Scientist: The site that interests me is built around a phenylalanine in a short helix near the N terminus of ferrous iron transport protein A, from a Bacillota bacterium. The binder is a nanobody, and both chains are numbered sequentially.

The target sequence is MPLPFAPIGKQLRIVKIRGEEKNNKHLAALGLVPGESILLMSEQNGAVVINVKESRLGLDRAVSMGIEVVVIA

The starting nanobody is QVQLVESGGGLVQAGGSLRLSCAASGITSSISYMGWYRQAPGKERELVAGIFIRDGGTYYADSVKGRFTISRDNAKNTVYLQMNSLKPEDTAVYYCAARDTSGYYTDYWGQGTQVTVSS

Backbone model:
Amino acid sequence: MPLPFAPIGKQLRIVKIRGEEKNNKHLAALGLVPGESILLMSEQNGAVVINVKESRLGLDRAVSMGIEVVVIA
Amino acid sequence: QVQLVESGGGLVQAGGSLRLSCAASGITSSISYMGWYRQAPGKERELVAGIFIRDGGTYYADSVKGRFTISRDNAKNTVYLQMNSLKPEDTAVYYCAARDTSGYYTDYWGQGTQVTVSS
């Protein structure tokens, strides 16, 4: 499911990242790659705040909608 | 609190159409999105379509893109799922969902409506 629709506060695993290669390279530099675990902290109109590797990151809707996740647990 | 009530499910032949409705009532001012999920027997619940309330932006699962349309009536706090060209694989219980972003984020679910597509 796209990241904004995932449950708040549950551990998620990135299964796929859709979008342009340049954007995907930027996400990878921030630790956002398939297989990575993240936590959804907040969501507003598809814009999100996540926790990844003990850091918080804000993503706009265009980016967050391209990150597909599954719930771990 | 938000209450969600689905309607419009039923039995339909393959190739047919159904329109699902979901009426939201209660305190709806903080809903960020509404959407439709479905669950077939023995399968996990999956997101089918979603709509962001503030600007009407939509999402569709690849399996339904081009066949299903989500829409919203802002005046009535109602979302619709128009389902065209139905296939037996679309058979499931369809759930309406809404996320309220006031406080600690709460997801609300309807009780579900059965859609059965016969071949």

Where does it sit?

Colleague: Over that phenylalanine, the target's F5. Nearby on the target are a strand bearing E43, a loop with N45 and G46, and a helix carrying R61 and M65. Every structure and outcome here is computed rather than measured.

Scientist: How would you categorise T28->L, in the binder's CDR1?

Colleague: Affinity-neutral, by prediction. Neither threonine nor leucine makes a lasting contact with the target, so the extra hydrophobic surface has nothing to cover. The starting design remains our reference, the best so far.

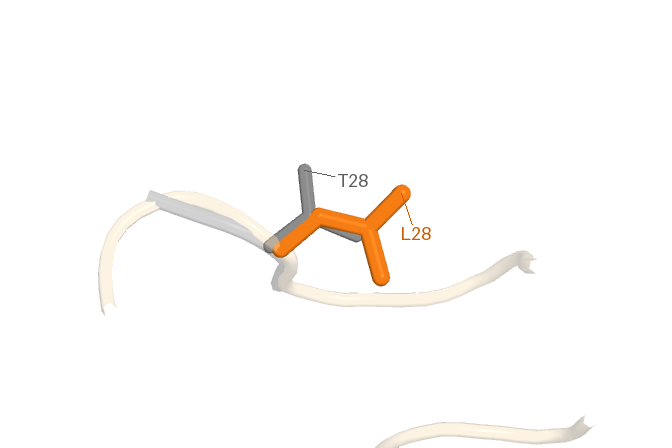
T28->L has no target residue near enough to draw; close-ups show the old side chain in gray, the new one in orange and target residues in blue. Each close-up shows one of several predicted models, with close polar atoms joined by dashes; the text follows the consensus of the predictions, so the two can differ.

Scientist: Would you expect R54->D, in CDR2, to help the binder engage the target?

Colleague: Yes, it should help greatly. The arginine rests against the target's N45. Aspartate keeps that contact and adds a salt bridge to the target's R61, which already pairs with the binder's D55. The binder's S32 also gains a hydrogen bond to the N45 backbone. Replacing a positive charge near R61 with a negative one probably explains the gain. This variant becomes the reference.

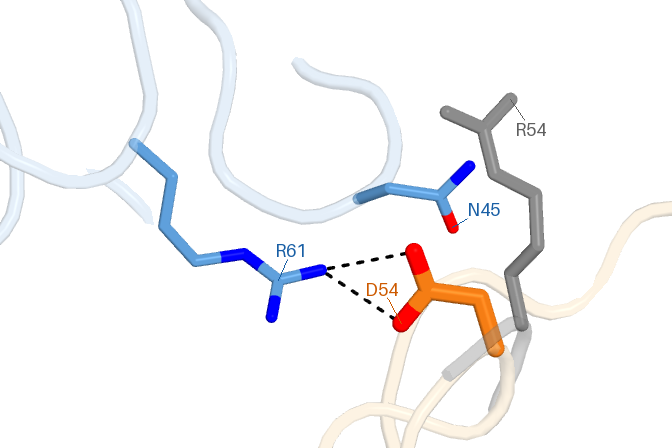
R54->D with the target's N45 and R61.

Scientist: What is your verdict on G50->N, F52->L and D55->G in CDR2, together with Y105->L in CDR3?

Colleague: A major hindrance to predicted binding, with no reliable placement on the target. In the reference, G50 grazes F5, F52 lies against F5, N45, G46, R61 and M65, D55 pairs with R61, and Y105 covers I8, S42 and E43. The variant gives up aromatic rings and a charge at once, so I can't single out a cause.

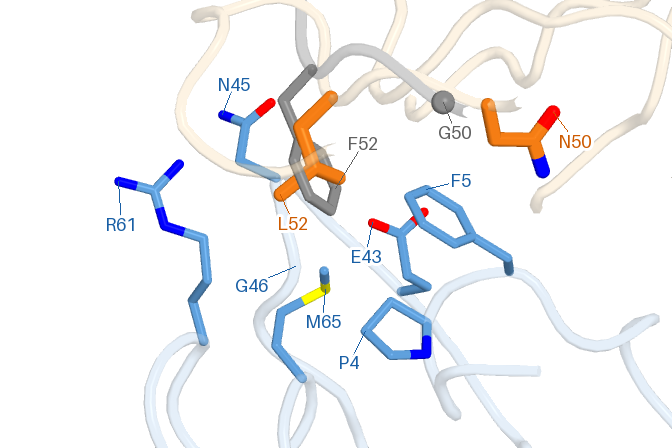
F52->L and G50->N with target residues including F5, N45, R61 and M65.

Scientist: How does a variant with F52->S, D54->Y, R99->N and D107->Y rank against the reference?

Colleague: Far below it in the predictions, and it docks differently. S52 loses touch with the target, and Y54 only brushes R18, with no bridge to R61. In CDR3, R99 had bonded to E43 and the backbone of P4 and A6, whereas N99 lies against P2 and F5. Y107, replacing an aspartate that skimmed P7, takes over the patch F52 occupied. That patch may attract aromatic rings, but refilling it doesn't rescue this combination.

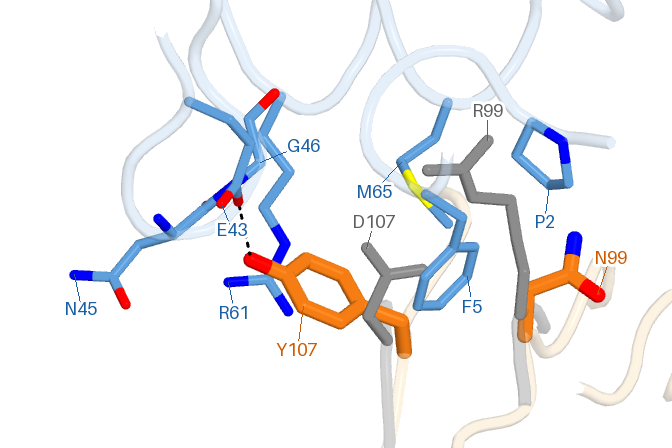
R99->N and D107->Y with target residues including P2, F5, E43 and R61, with the old binder laid onto the new pose.

Scientist: Which category does Y33->L, in CDR1, fall into?

Colleague: Predicted to be affinity-enhancing. Tyrosine sits against the target's F5 and E43, and leucine keeps both while reaching P4. The binder's F52 also picks up P4, although its Y59 loses F5. A smaller hydrophobic side chain may let the binder settle more snugly around this helix. L33 joins D54 in the reference.

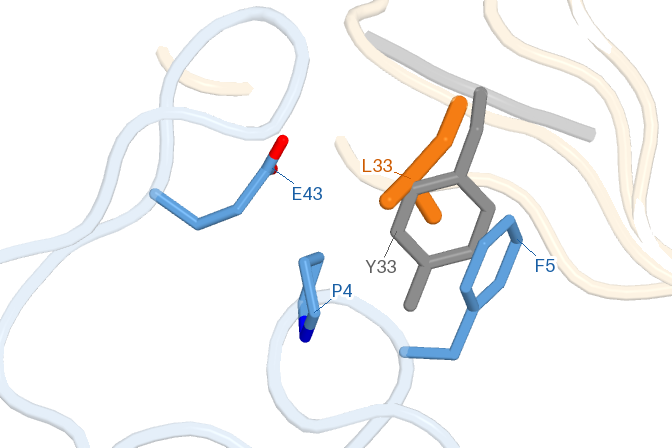
Y33->L with the target's P4, F5 and E43.

Scientist: Should F52->K help engagement?

Colleague: No, it should hinder it severely, and no dependable pose emerges. The phenylalanine fills the space among the target's P4, F5, N45, G46, R61 and M65. Lysine lacks the broad, flat face and would bring a positive charge near R61, both plausible costs.

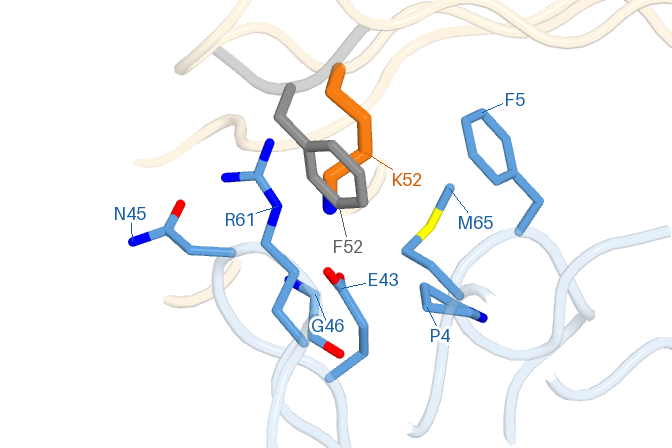
F52->K with target residues including F5, G46, R61 and M65.

Scientist: Is R99->E a help, a hindrance or neither?

Colleague: A serious hindrance, as modelled, leaving the binder without a credible pose. R99 donates hydrogen bonds to the target's backbone at P4 and A6, lies along I8 and forms a salt bridge with E43. Glutamate can't donate those bonds and would be expected to repel E43.

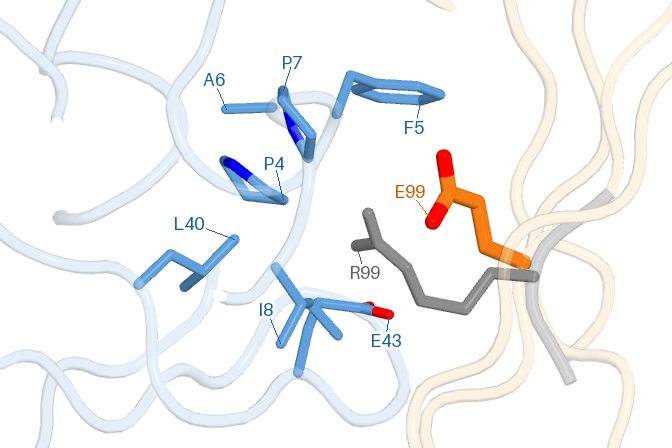
R99->E with target residues including P4, A6, I8 and E43, with the variant laid onto the earlier design's pose.

Scientist: Where would you rank F52->N?

Colleague: Far below the reference for predicted binding, again with no trustworthy pose. Asparagine is neutral, so lysine's charge is unlikely to be the whole story at this position. Both substitutions remove the large nonpolar ring that meets the target's F5 and M65, and I infer that this is the shared problem.

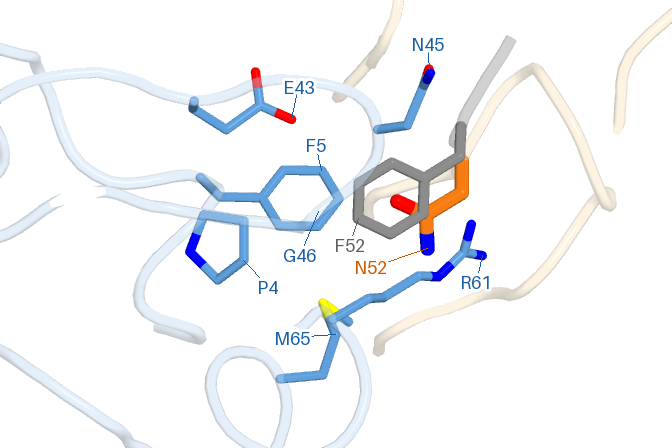
F52->N with target residues including F5, N45, R61 and M65.

Scientist: How do you classify D55->E?

Colleague: Strongly affinity-reducing, according to the prediction. Glutamate keeps the salt bridge to the target's R61 and also leans against it. But the binder's S32 and D54 lose their contacts with N45, and L33 loses P4, while Y105 gains E43. The extra methylene may shift the binder as it accommodates the bridge. Preserving a charge doesn't necessarily preserve the fit.

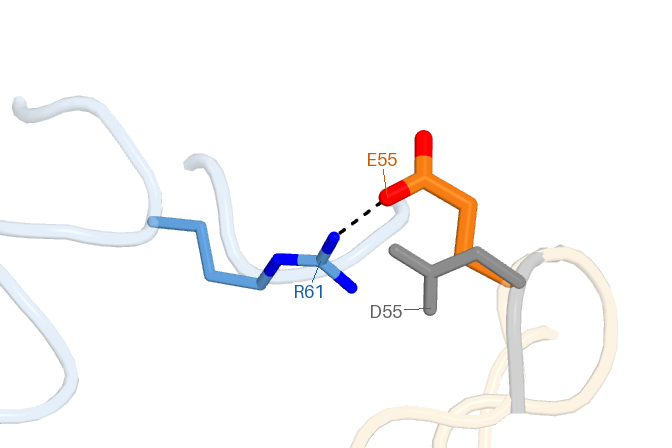
D55->E with the target's R61.

Scientist: Would you expect R99->G to help?

Colleague: No, it should greatly weaken engagement, and the binder has no convincing placement. Glycine brings no charge to repel the target's E43, so simply losing arginine's bonds there and at P4 and A6 may be enough. A more flexible CDR3 could add to the cost.

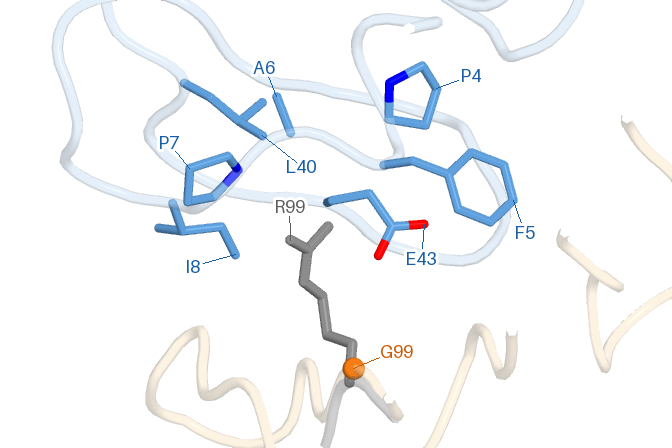
R99->G with target residues including P4, A6, I8 and E43, with the variant laid onto the earlier design's pose.

Scientist: And your verdict on R99->Y?

Colleague: A large predicted hindrance, also without a reliable pose. Tyrosine has bulk and a hydroxyl, but it can't form the salt bridge to the target's E43 or donate several hydrogen bonds at once. Taken with glutamate and glycine, this suggests the position depends on arginine's combination of reach, charge and donors.

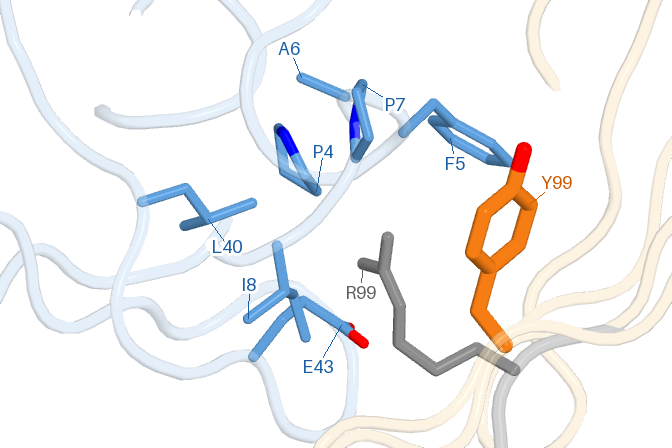
R99->Y with target residues including P4, A6, I8 and E43, with the variant laid onto the earlier design's pose.

Scientist: How does D54->G compare with the reference?

Colleague: It is predicted to rank below it. Glycine gives up the bridge to the target's R61 and only grazes N45. The binder's S32 loses its bond to the N45 backbone, and L33 loses P4. So aspartate seems to contribute something of its own, beyond removing the original arginine.

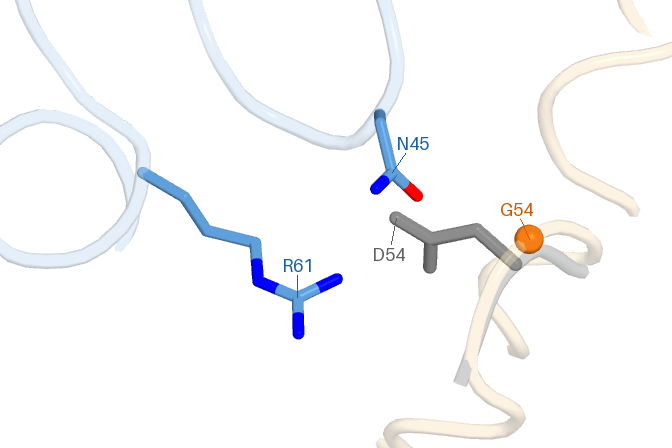
D54->G with the target's N45 and R61.

Scientist: How would you categorise S32->R in CDR1, combined with D100->E, T101->A and Y105->N in CDR3?

Colleague: Affinity-enhancing, in the model. N105 keeps tyrosine's contact with the target's I8, gives up S42 and adds a hydrogen bond to the E43 backbone. R32 only brushes N45, where serine bonded to both E43 and N45. A101 loses threonine's bond to Q44, and position 100 makes no lasting contact either way. Elsewhere, the binder's Y59 regains F5, while L33 loses P4 and E43, and F52 loses P4.

With so many losses, the contacts don't readily explain the gain. The new backbone bond may contribute, but no substitution is tested alone. All four pass into the reference.

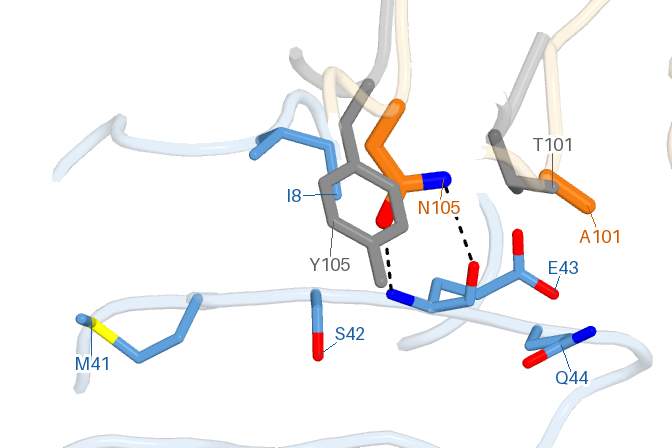
Y105->N and T101->A with target residues including I8, S42, E43 and Q44.

Scientist: Should I53->V, in CDR2, improve engagement?

Colleague: No, it should hinder it. Neither residue has a persistent contact with the target, so the contacts offer no explanation. Isoleucine might support the loop between F52 and D54, but that is conjecture.

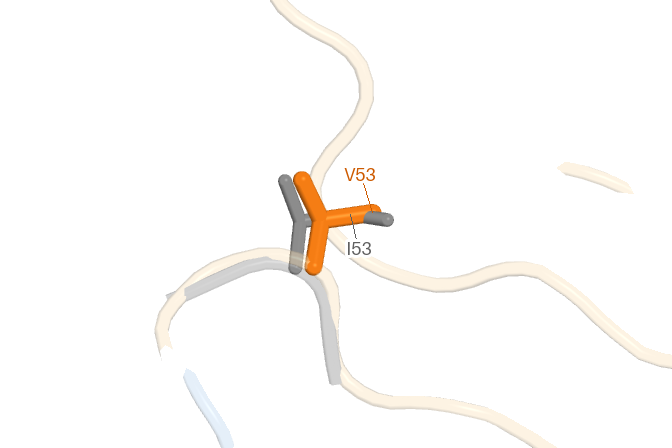
I53->V, with no target residue near enough to draw.

Scientist: Does S29->E, in CDR1, help or hinder?

Colleague: Neither, really, as far as the prediction goes. Both serine and glutamate stay clear of the target, so the added charge finds no partner. We keep S29.

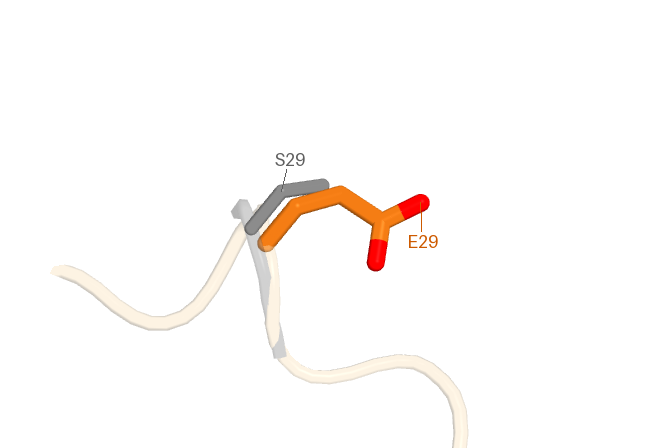
S29->E, with no target residue near enough to draw.

Scientist: Where does D55->H rank?

Colleague: Far below the reference in computed binding. Histidine lies against the target's R61 and hydrogen-bonds to it, but the salt bridge is gone. The binder's D54 loses its own bridge to R61 too, gaining a hydrogen bond to N45. With the glutamate result, this suggests that position 55 needs both a negative charge and a short side chain.

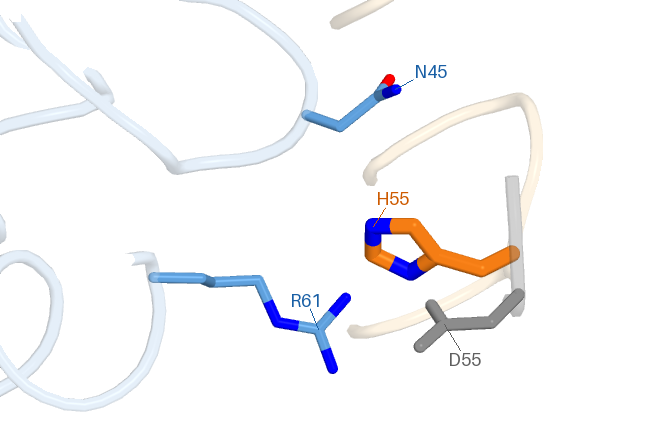
D55->H with the target's N45 and R61.

Scientist: What category would you give L33->I, I51->V, F52->L and D107->N together?

Colleague: Sharply affinity-reducing, by prediction. I33 keeps the target's F5 and adds E43, V51 skims F5 as isoleucine did, and N107 loses aspartate's faint contacts with P7 and I8. L52 keeps F5 and R61 but no longer reaches N45, G46 or M65. The binder's R32 gains bonds to E43, yet N105 loses its backbone bond there, R99 stops packing against it, and Y59 loses M65. An underfilled space at position 52 would fit the earlier results, though the other substitutions may share the blame.

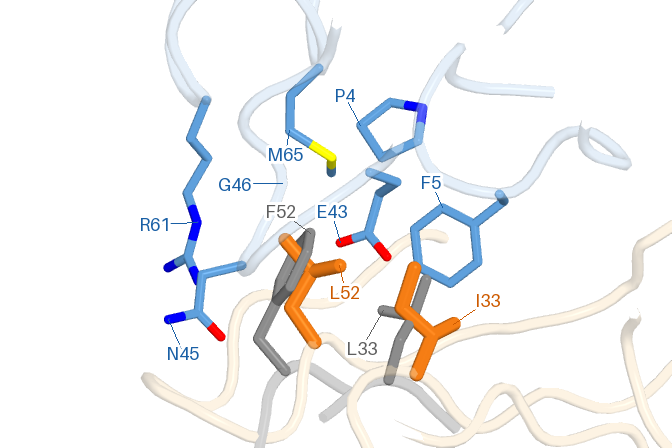
F52->L and L33->I with target residues including F5, E43, R61 and M65.

Scientist: Would you expect L33->D to help the binder engage?

Colleague: No, it should hinder engagement badly, and the binder adopts a different pose. Leucine rests on the target's F5, whereas aspartate only grazes P2 and M65 in the new arrangement. Burying a carboxylate against that ring, near E43, is probably too costly.

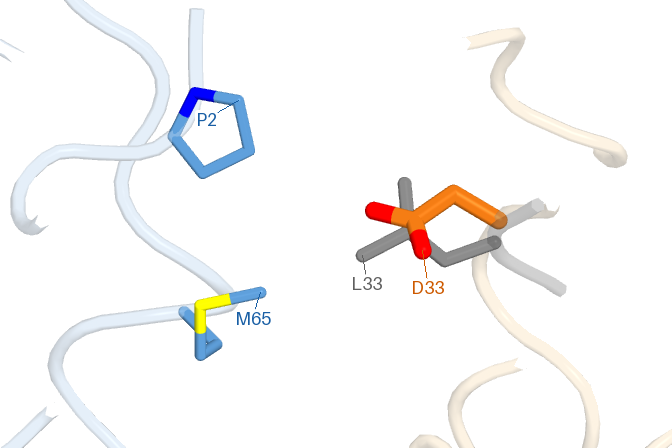
L33->D with the target's P2 and M65, with the old binder laid onto the new pose.

Scientist: Which design comes out best overall?

Colleague: The one carrying S32->R, Y33->L, R54->D, D100->E, T101->A and Y105->N. It is predicted to bind far better than the starting nanobody, with a confidently modelled interface.

Its sequence is QVQLVESGGGLVQAGGSLRLSCAASGITSSIRLMGWYRQAPGKERELVAGIFIDDGGTYYADSVKGRFTISRDNAKNTVYLQMNSLKPEDTAVYYCAAREASGYNTDYWGQGTQVTVSS

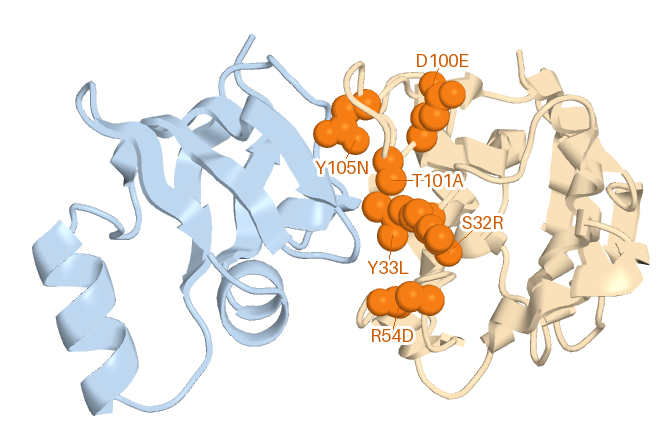
The whole final complex, with the target in pale blue, the binder in pale orange and the side chains that differ from the start as orange spheres.

Scientist: So what does this target want from a binder?

Colleague: The predictions favor a hydrophobic cradle for the target's F5, ringed by matched charges. On the binder, that means phenylalanine at 52 and leucine at 33, supported by L47 and Y59, with Y37 hydrogen-bonding to the F5 backbone. They favor aspartates at 54 and 55 facing the target's R61, and arginine at 99 linking E43 to the backbone of P4 and A6. The binder's D62 pairs with R18, and N105 bonds to the E43 backbone, though their individual worth is untested.

They argue against polar replacements for F52, an acid at 33, replacing R99, lengthening or neutralising D55, and removing the acid at 54. Isoleucine is preferred to valine at 53 despite making no lasting contact, while the substitutions at 28 and 29 offer no predicted gain.